User: The target is a bacterial DUF4333 domain-containing protein.

Target sequence: MRFLAAMAVMFVMGSHAAAHEGKATAQGVTEMFATGEAMRLVPKGATVTDTTCKSIDVAADTRYQCTVTYSD

Starting minibinder: SNAASYEVYITASGISKVMEKIGLKLMQVVIKNPKDGFEKLKEAVEKIKKEYPDVDVSAEEKKDSLKIKMKHKGNEMEMLFRKRNQ

Reply: All structures and binding outcomes here are computed predictions, not laboratory measurements.

User: What do binder edits Y9H and I10M do? Y9 rests against target R40, and I10 against target M32 and F33.

Reply: This variant is predicted to bind more weakly. Both replacements keep those partners, but binder I15 loses target M32, so flexible methionine may fit this hydrophobic patch less snugly.

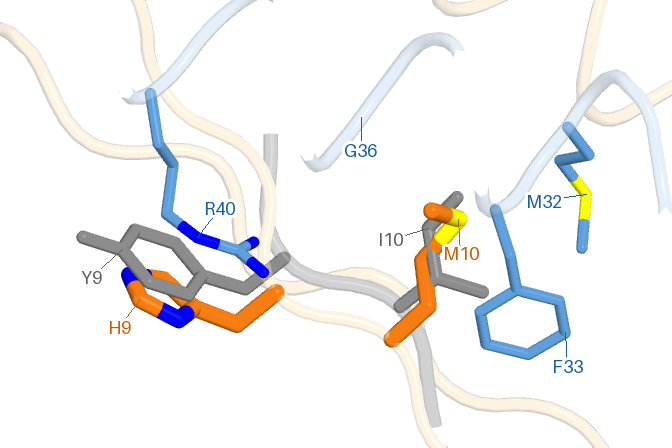
Y9H and I10M beside target M32, F33 and R40, with old side chains gray, new ones orange and target residues blue. Throughout, dashed lines are the polar contacts of just the one model drawn; the description keeps to bonds found in a majority of the models.

User: What about A3M with R84I? A3 touches target T47, while R84 hydrogen-bonds to the target backbone at M39 and V42.

Reply: Predicted binding weakens. M3 retains the contact and I84 meets target K44, but isoleucine's side chain cannot make arginine's hydrogen bonds, a likely cost.

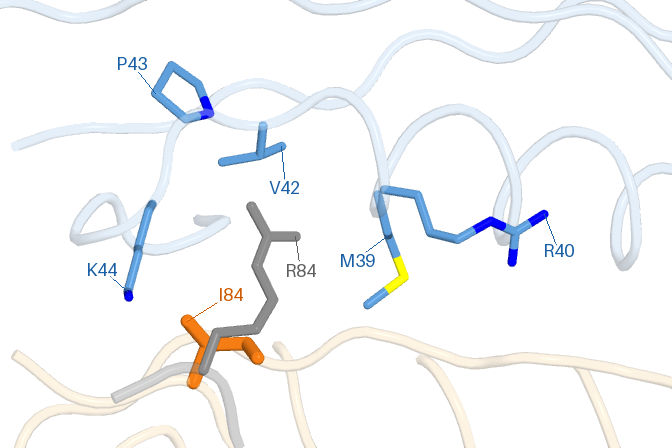
R84I near target M39, V42 and K44.

User: And Y6M with Y9S? Y6 grazes target M39, and Y9 lies against target R40.

Reply: The pair is expected to bind more weakly. No reliable bound arrangement emerges, so lost aromatic packing is only a possible explanation.

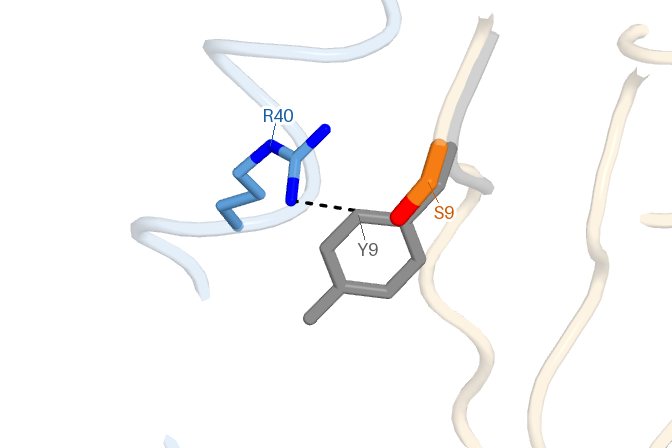
Y9S beside target R40.

User: How do A3P and M27I fare? A3 contacts target T47, and M27 target M32 and T35.

Reply: This variant is predicted to bind more tightly and becomes the working design. P3 has no stable contact, while I27, on the binder's helix, meets target T35 and M39. Compact isoleucine may suit the target's helix, though proline could also help by stiffening its loop.

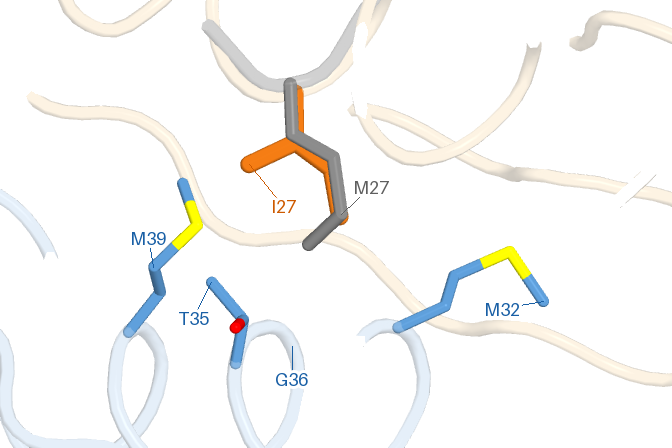
M27I among target M32, T35 and M39.

User: What about E20H with R84V? E20 touches target T30 and hydrogen-bonds to target E31's backbone; R84 now bonds to the target backbone at R40 and V42.

Reply: Modelled binding is much weaker, with no dependable placement. Removing two sets of hydrogen bonds may be responsible.

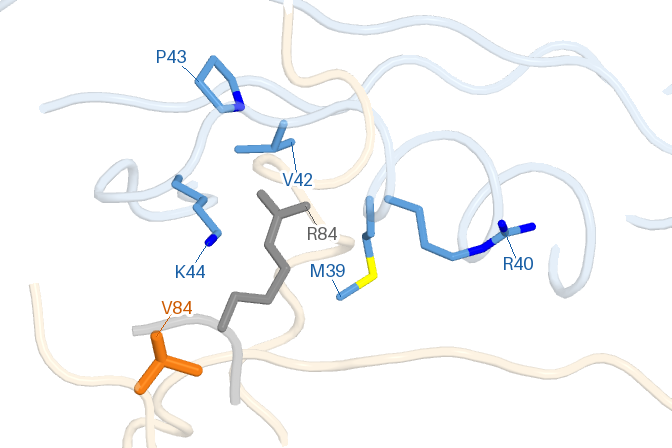
R84V overlaid on the earlier pose, near target R40 and V42.

User: And L24I with I31L? L24 sits against target E31 and M32, and I31 against target M39, V48 and T49.

Reply: These edits weaken predicted binding sharply. I24 loses target E31, L31 loses target T49, and binder P34 leaves target T47. Both edits preserve size and hydrophobicity, so branching probably matters.

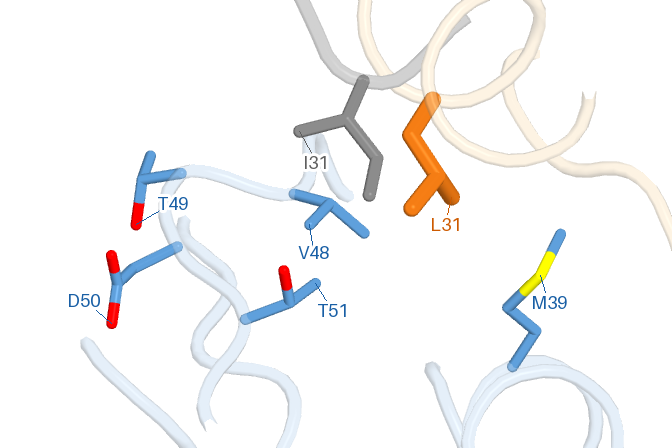
I31L beside target M39, V48 and T49.

User: What happens with I31E and R84G? I31 contacts target M39, V48 and T49, and R84 bonds to the target backbone.

Reply: The variant is predicted to bind far more weakly, and its position is uncertain. Glycine removes the bonding side chain, while glutamate may bring an unfavorable charge beside hydrophobic residues.

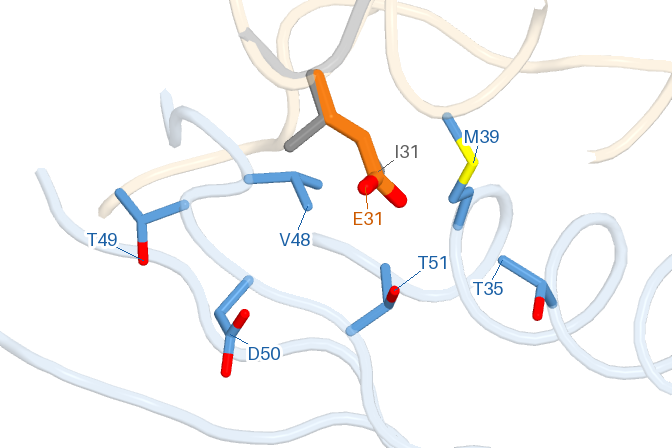
I31E overlaid on the earlier pose, near target M39, V48 and T51.

User: How about S5R with L24V? S5 skims target G45 and A46; L24 leans on target E31 and M32.

Reply: Much weaker binding is predicted, without a trustworthy arrangement. Valine may be too short to replace leucine, although the bulky arginine could also interfere.

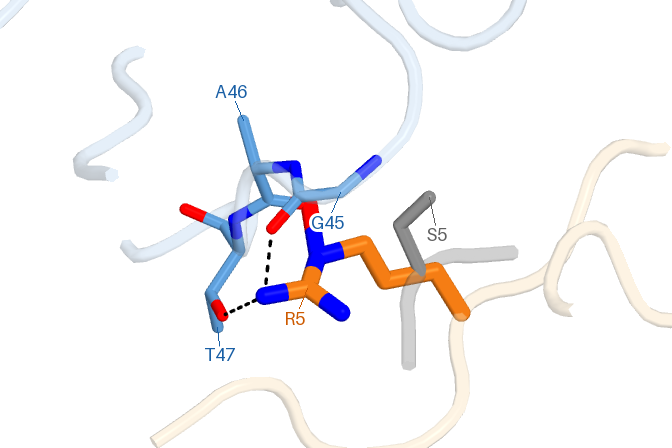
S5R near target G45, A46 and T47.

User: And P3T with V8K? P3 has no lasting contact, and V8 lightly touches target G36, M39 and R40.

Reply: Computed binding drops steeply, leaving the contacts unclear. A long, charged lysine may not fit so close to the target's helix.

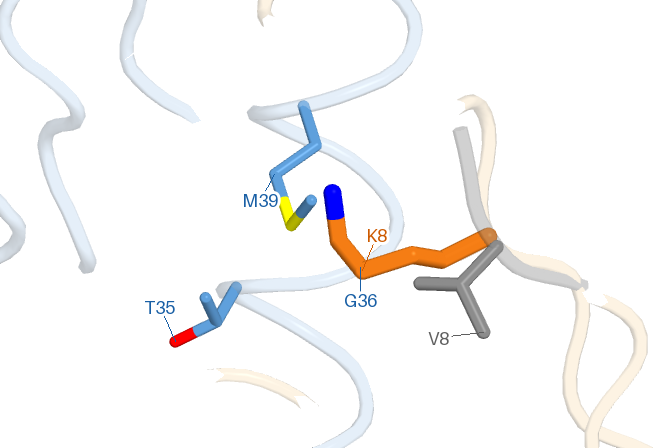
V8K overlaid on the earlier pose, near target T35, G36 and M39.

User: What do I15V and K67R do? I15 meets target M32 and F33 from a loop, while K67 has no consistent partner on the target.

Reply: Together they tighten predicted binding, and both join the working design. V15 keeps the same partners and R67 gains none, so the contacts don't explain the improvement.

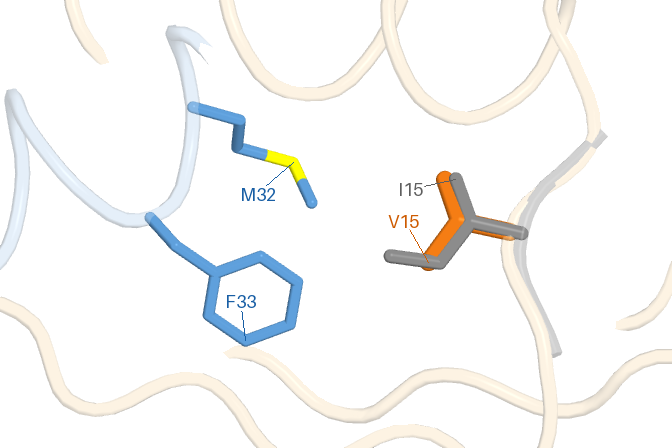
I15V beside target M32 and F33.

User: What about Y9W with Q86Y? Y9 rests on target R40, and Q86 brushes target G45.

Reply: This pair is expected to bind much more weakly and cannot be placed reliably. Tryptophan may be too bulky there, but the terminal tyrosine could share the blame.

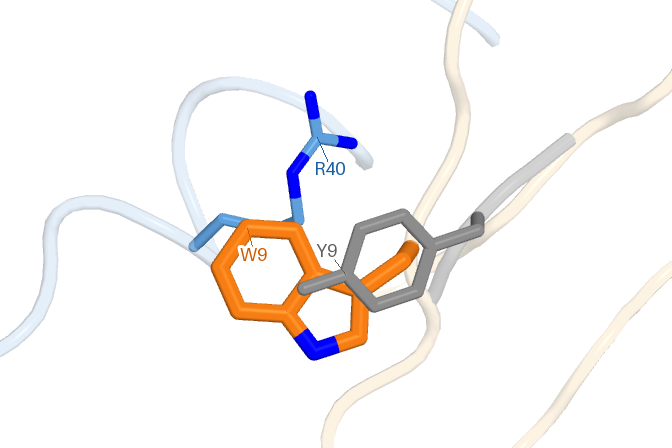
Y9W overlaid on the earlier pose, beside target R40.

User: And G23I with L24N? G23 just reaches target M32, while L24 contacts target E31 and M32.

Reply: Predicted binding is far weaker, with no clear docking position. Isoleucine may crowd target M32, and asparagine offers it less nonpolar surface than leucine.

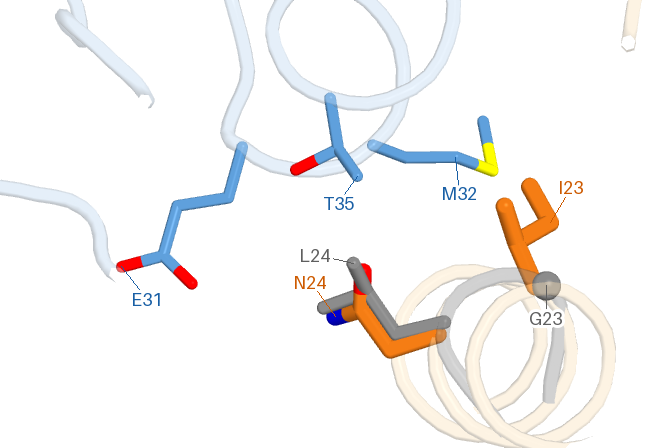
G23I and L24N overlaid on the earlier pose, near target E31, M32 and T35.

User: How do G23M and L24K fare at those same contacts?

Reply: Again the variant is predicted to bind far more weakly, its arrangement unresolved. Lysine could in principle pair with target E31, but crowding at binder position 23 or lost leucine packing may outweigh that.

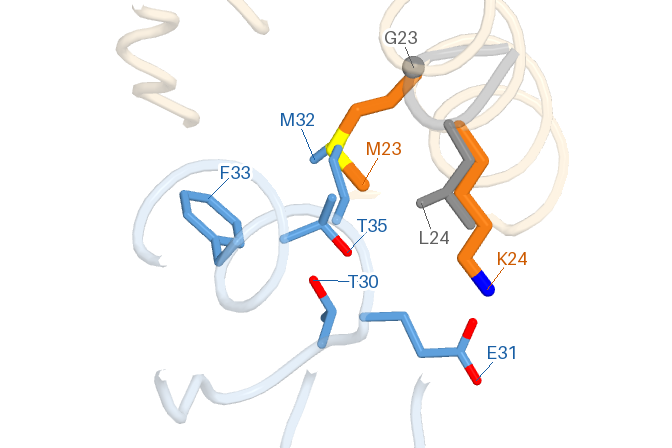
G23M and L24K overlaid on the earlier pose, near target E31, M32 and F33.

User: What about N2P with I31Q? N2 makes no stable contact; I31 lies against target M39, V48 and T49.

Reply: Tighter binding is predicted, so the working design takes both. Q31 keeps target V48 and hydrogen-bonds to target T51, replacing binder Q28's bond. Binder S5 gains a bond to target G45's backbone, binder E20 gains one to target T30, and binder R84 meets target K44. Neutral glutamine may suit this partly polar strand surface, though its effect isn't separated from proline's.

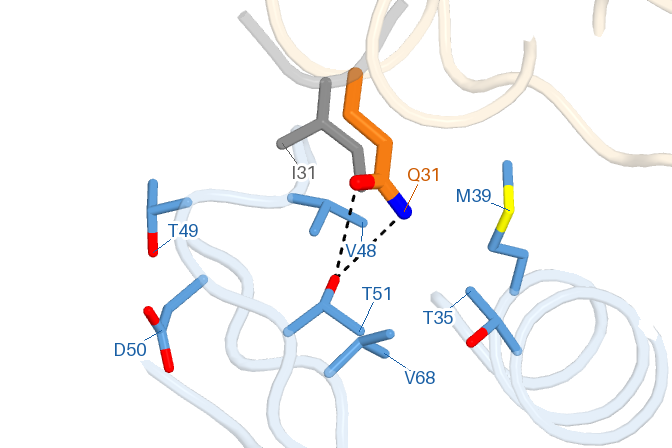
I31Q among target M39, V48 and T51.

User: And Y9V with M77Y? Y9 touches target R40, and M77 target M32.

Reply: The variant is modelled to bind more weakly. Y77 keeps its partner, but V9 hardly reaches target R40, and binder V15 trades target M32 and F33 for T30. Valine may be too small, or the new tyrosine may displace nearby packing.

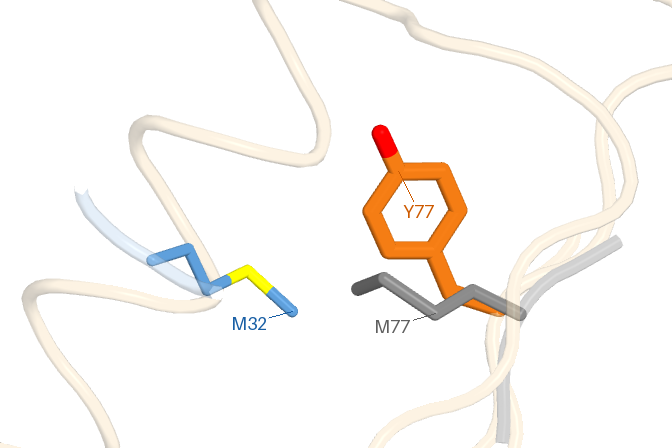
M77Y beside target M32.

User: What do E20D and N85P do? E20 hydrogen-bonds to target T30 and the target backbone at E31 and M32; N85 grazes target K44.

Reply: They weaken predicted binding. D20 loses the bond to target E31 and the packing against target M32, probably because aspartate is shorter. P85 remains peripheral, but neighboring R84 loses its bond to target R40.

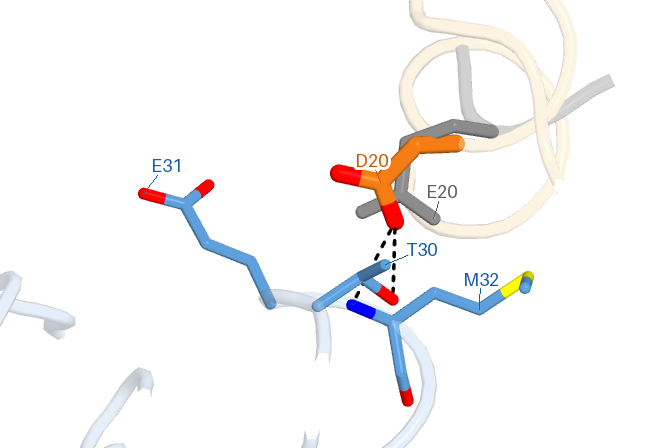
E20D beside target T30, E31 and M32.

User: How about M77V with N85P? M77 rests on target M32, and N85 skims target K44.

Reply: This variant is also predicted to bind more weakly. V77 scarcely reaches target M32, and binder V15 loses target F33. Thinner hydrophobic packing is a plausible cause, though N85P could contribute in both variants.

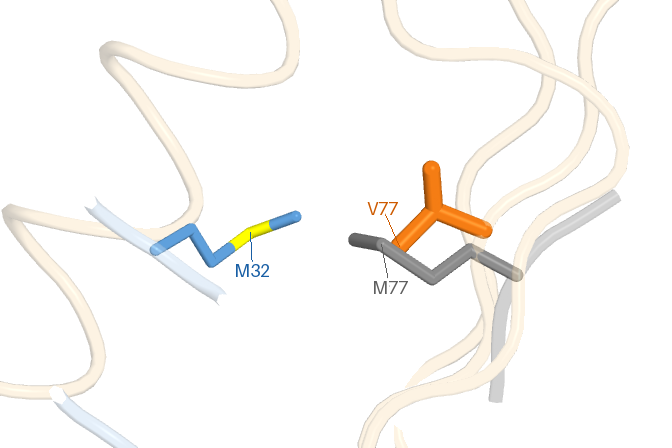
M77V beside target M32.

User: And I10E with L24R? I10 contacts target M32 and F33, and L24 target E31 and M32.

Reply: Expected binding is weaker. Both keep their partners and add salt bridges, E10 with target R40 and R24 with target E31. However, binder E20 now lies near the like charge of target E31, and binder V15, P34 and R84 lose contacts. The bridges may not repay the cost of stripping water from charges beside a hydrophobic patch.

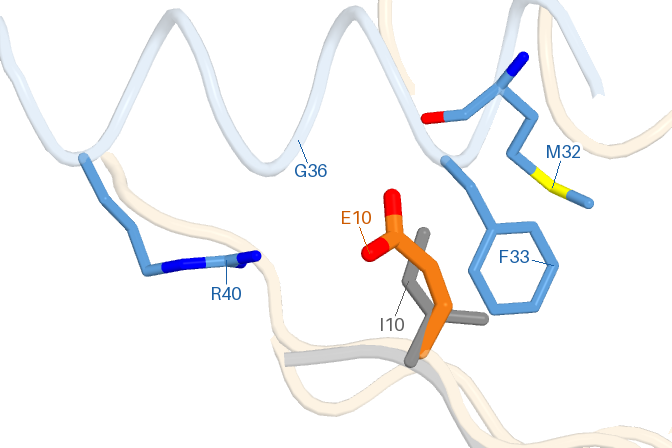
I10E among target M32, F33 and R40.

User: Which design is best overall, and what does this target want?

Reply: The working design carrying N2P, A3P, I15V, M27I, I31Q and K67R is predicted to bind far more tightly than the start, with a confidently modelled interface.

Its sequence: SPPASYEVYITASGVSKVMEKIGLKLIQVVQKNPKDGFEKLKEAVEKIKKEYPDVDVSAEEKKDSLRIKMKHKGNEMEMLFRKRNQ

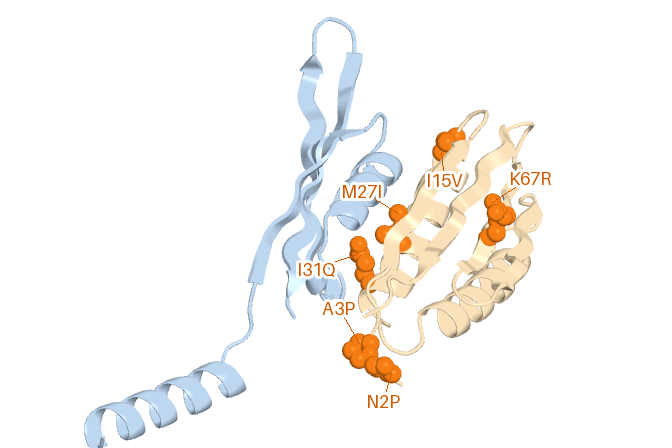
The final complex, with the target pale blue, the binder pale orange and changed side chains as orange spheres.

The predictions favor nonpolar side chains around target M32 and F33, supplied by binder I10, V15, L24 and M77, with binder I27 against target T35 and M39. They also favor tyrosine at binder position 9 against target R40, beside binder V8's backbone hydrogen bond. Polar contacts appear to need reach: binder E20 to target T30 and the adjoining backbone, binder Q31 to target T51, and binder R84 to target R40's backbone.

Because edits come in pairs, individual preferences remain inferences. Still, the predictions argue against replacing binder Y9, L24 or R84, shortening binder E20, enlarging binder G23, or putting charges at binder positions 8, 10 and 31.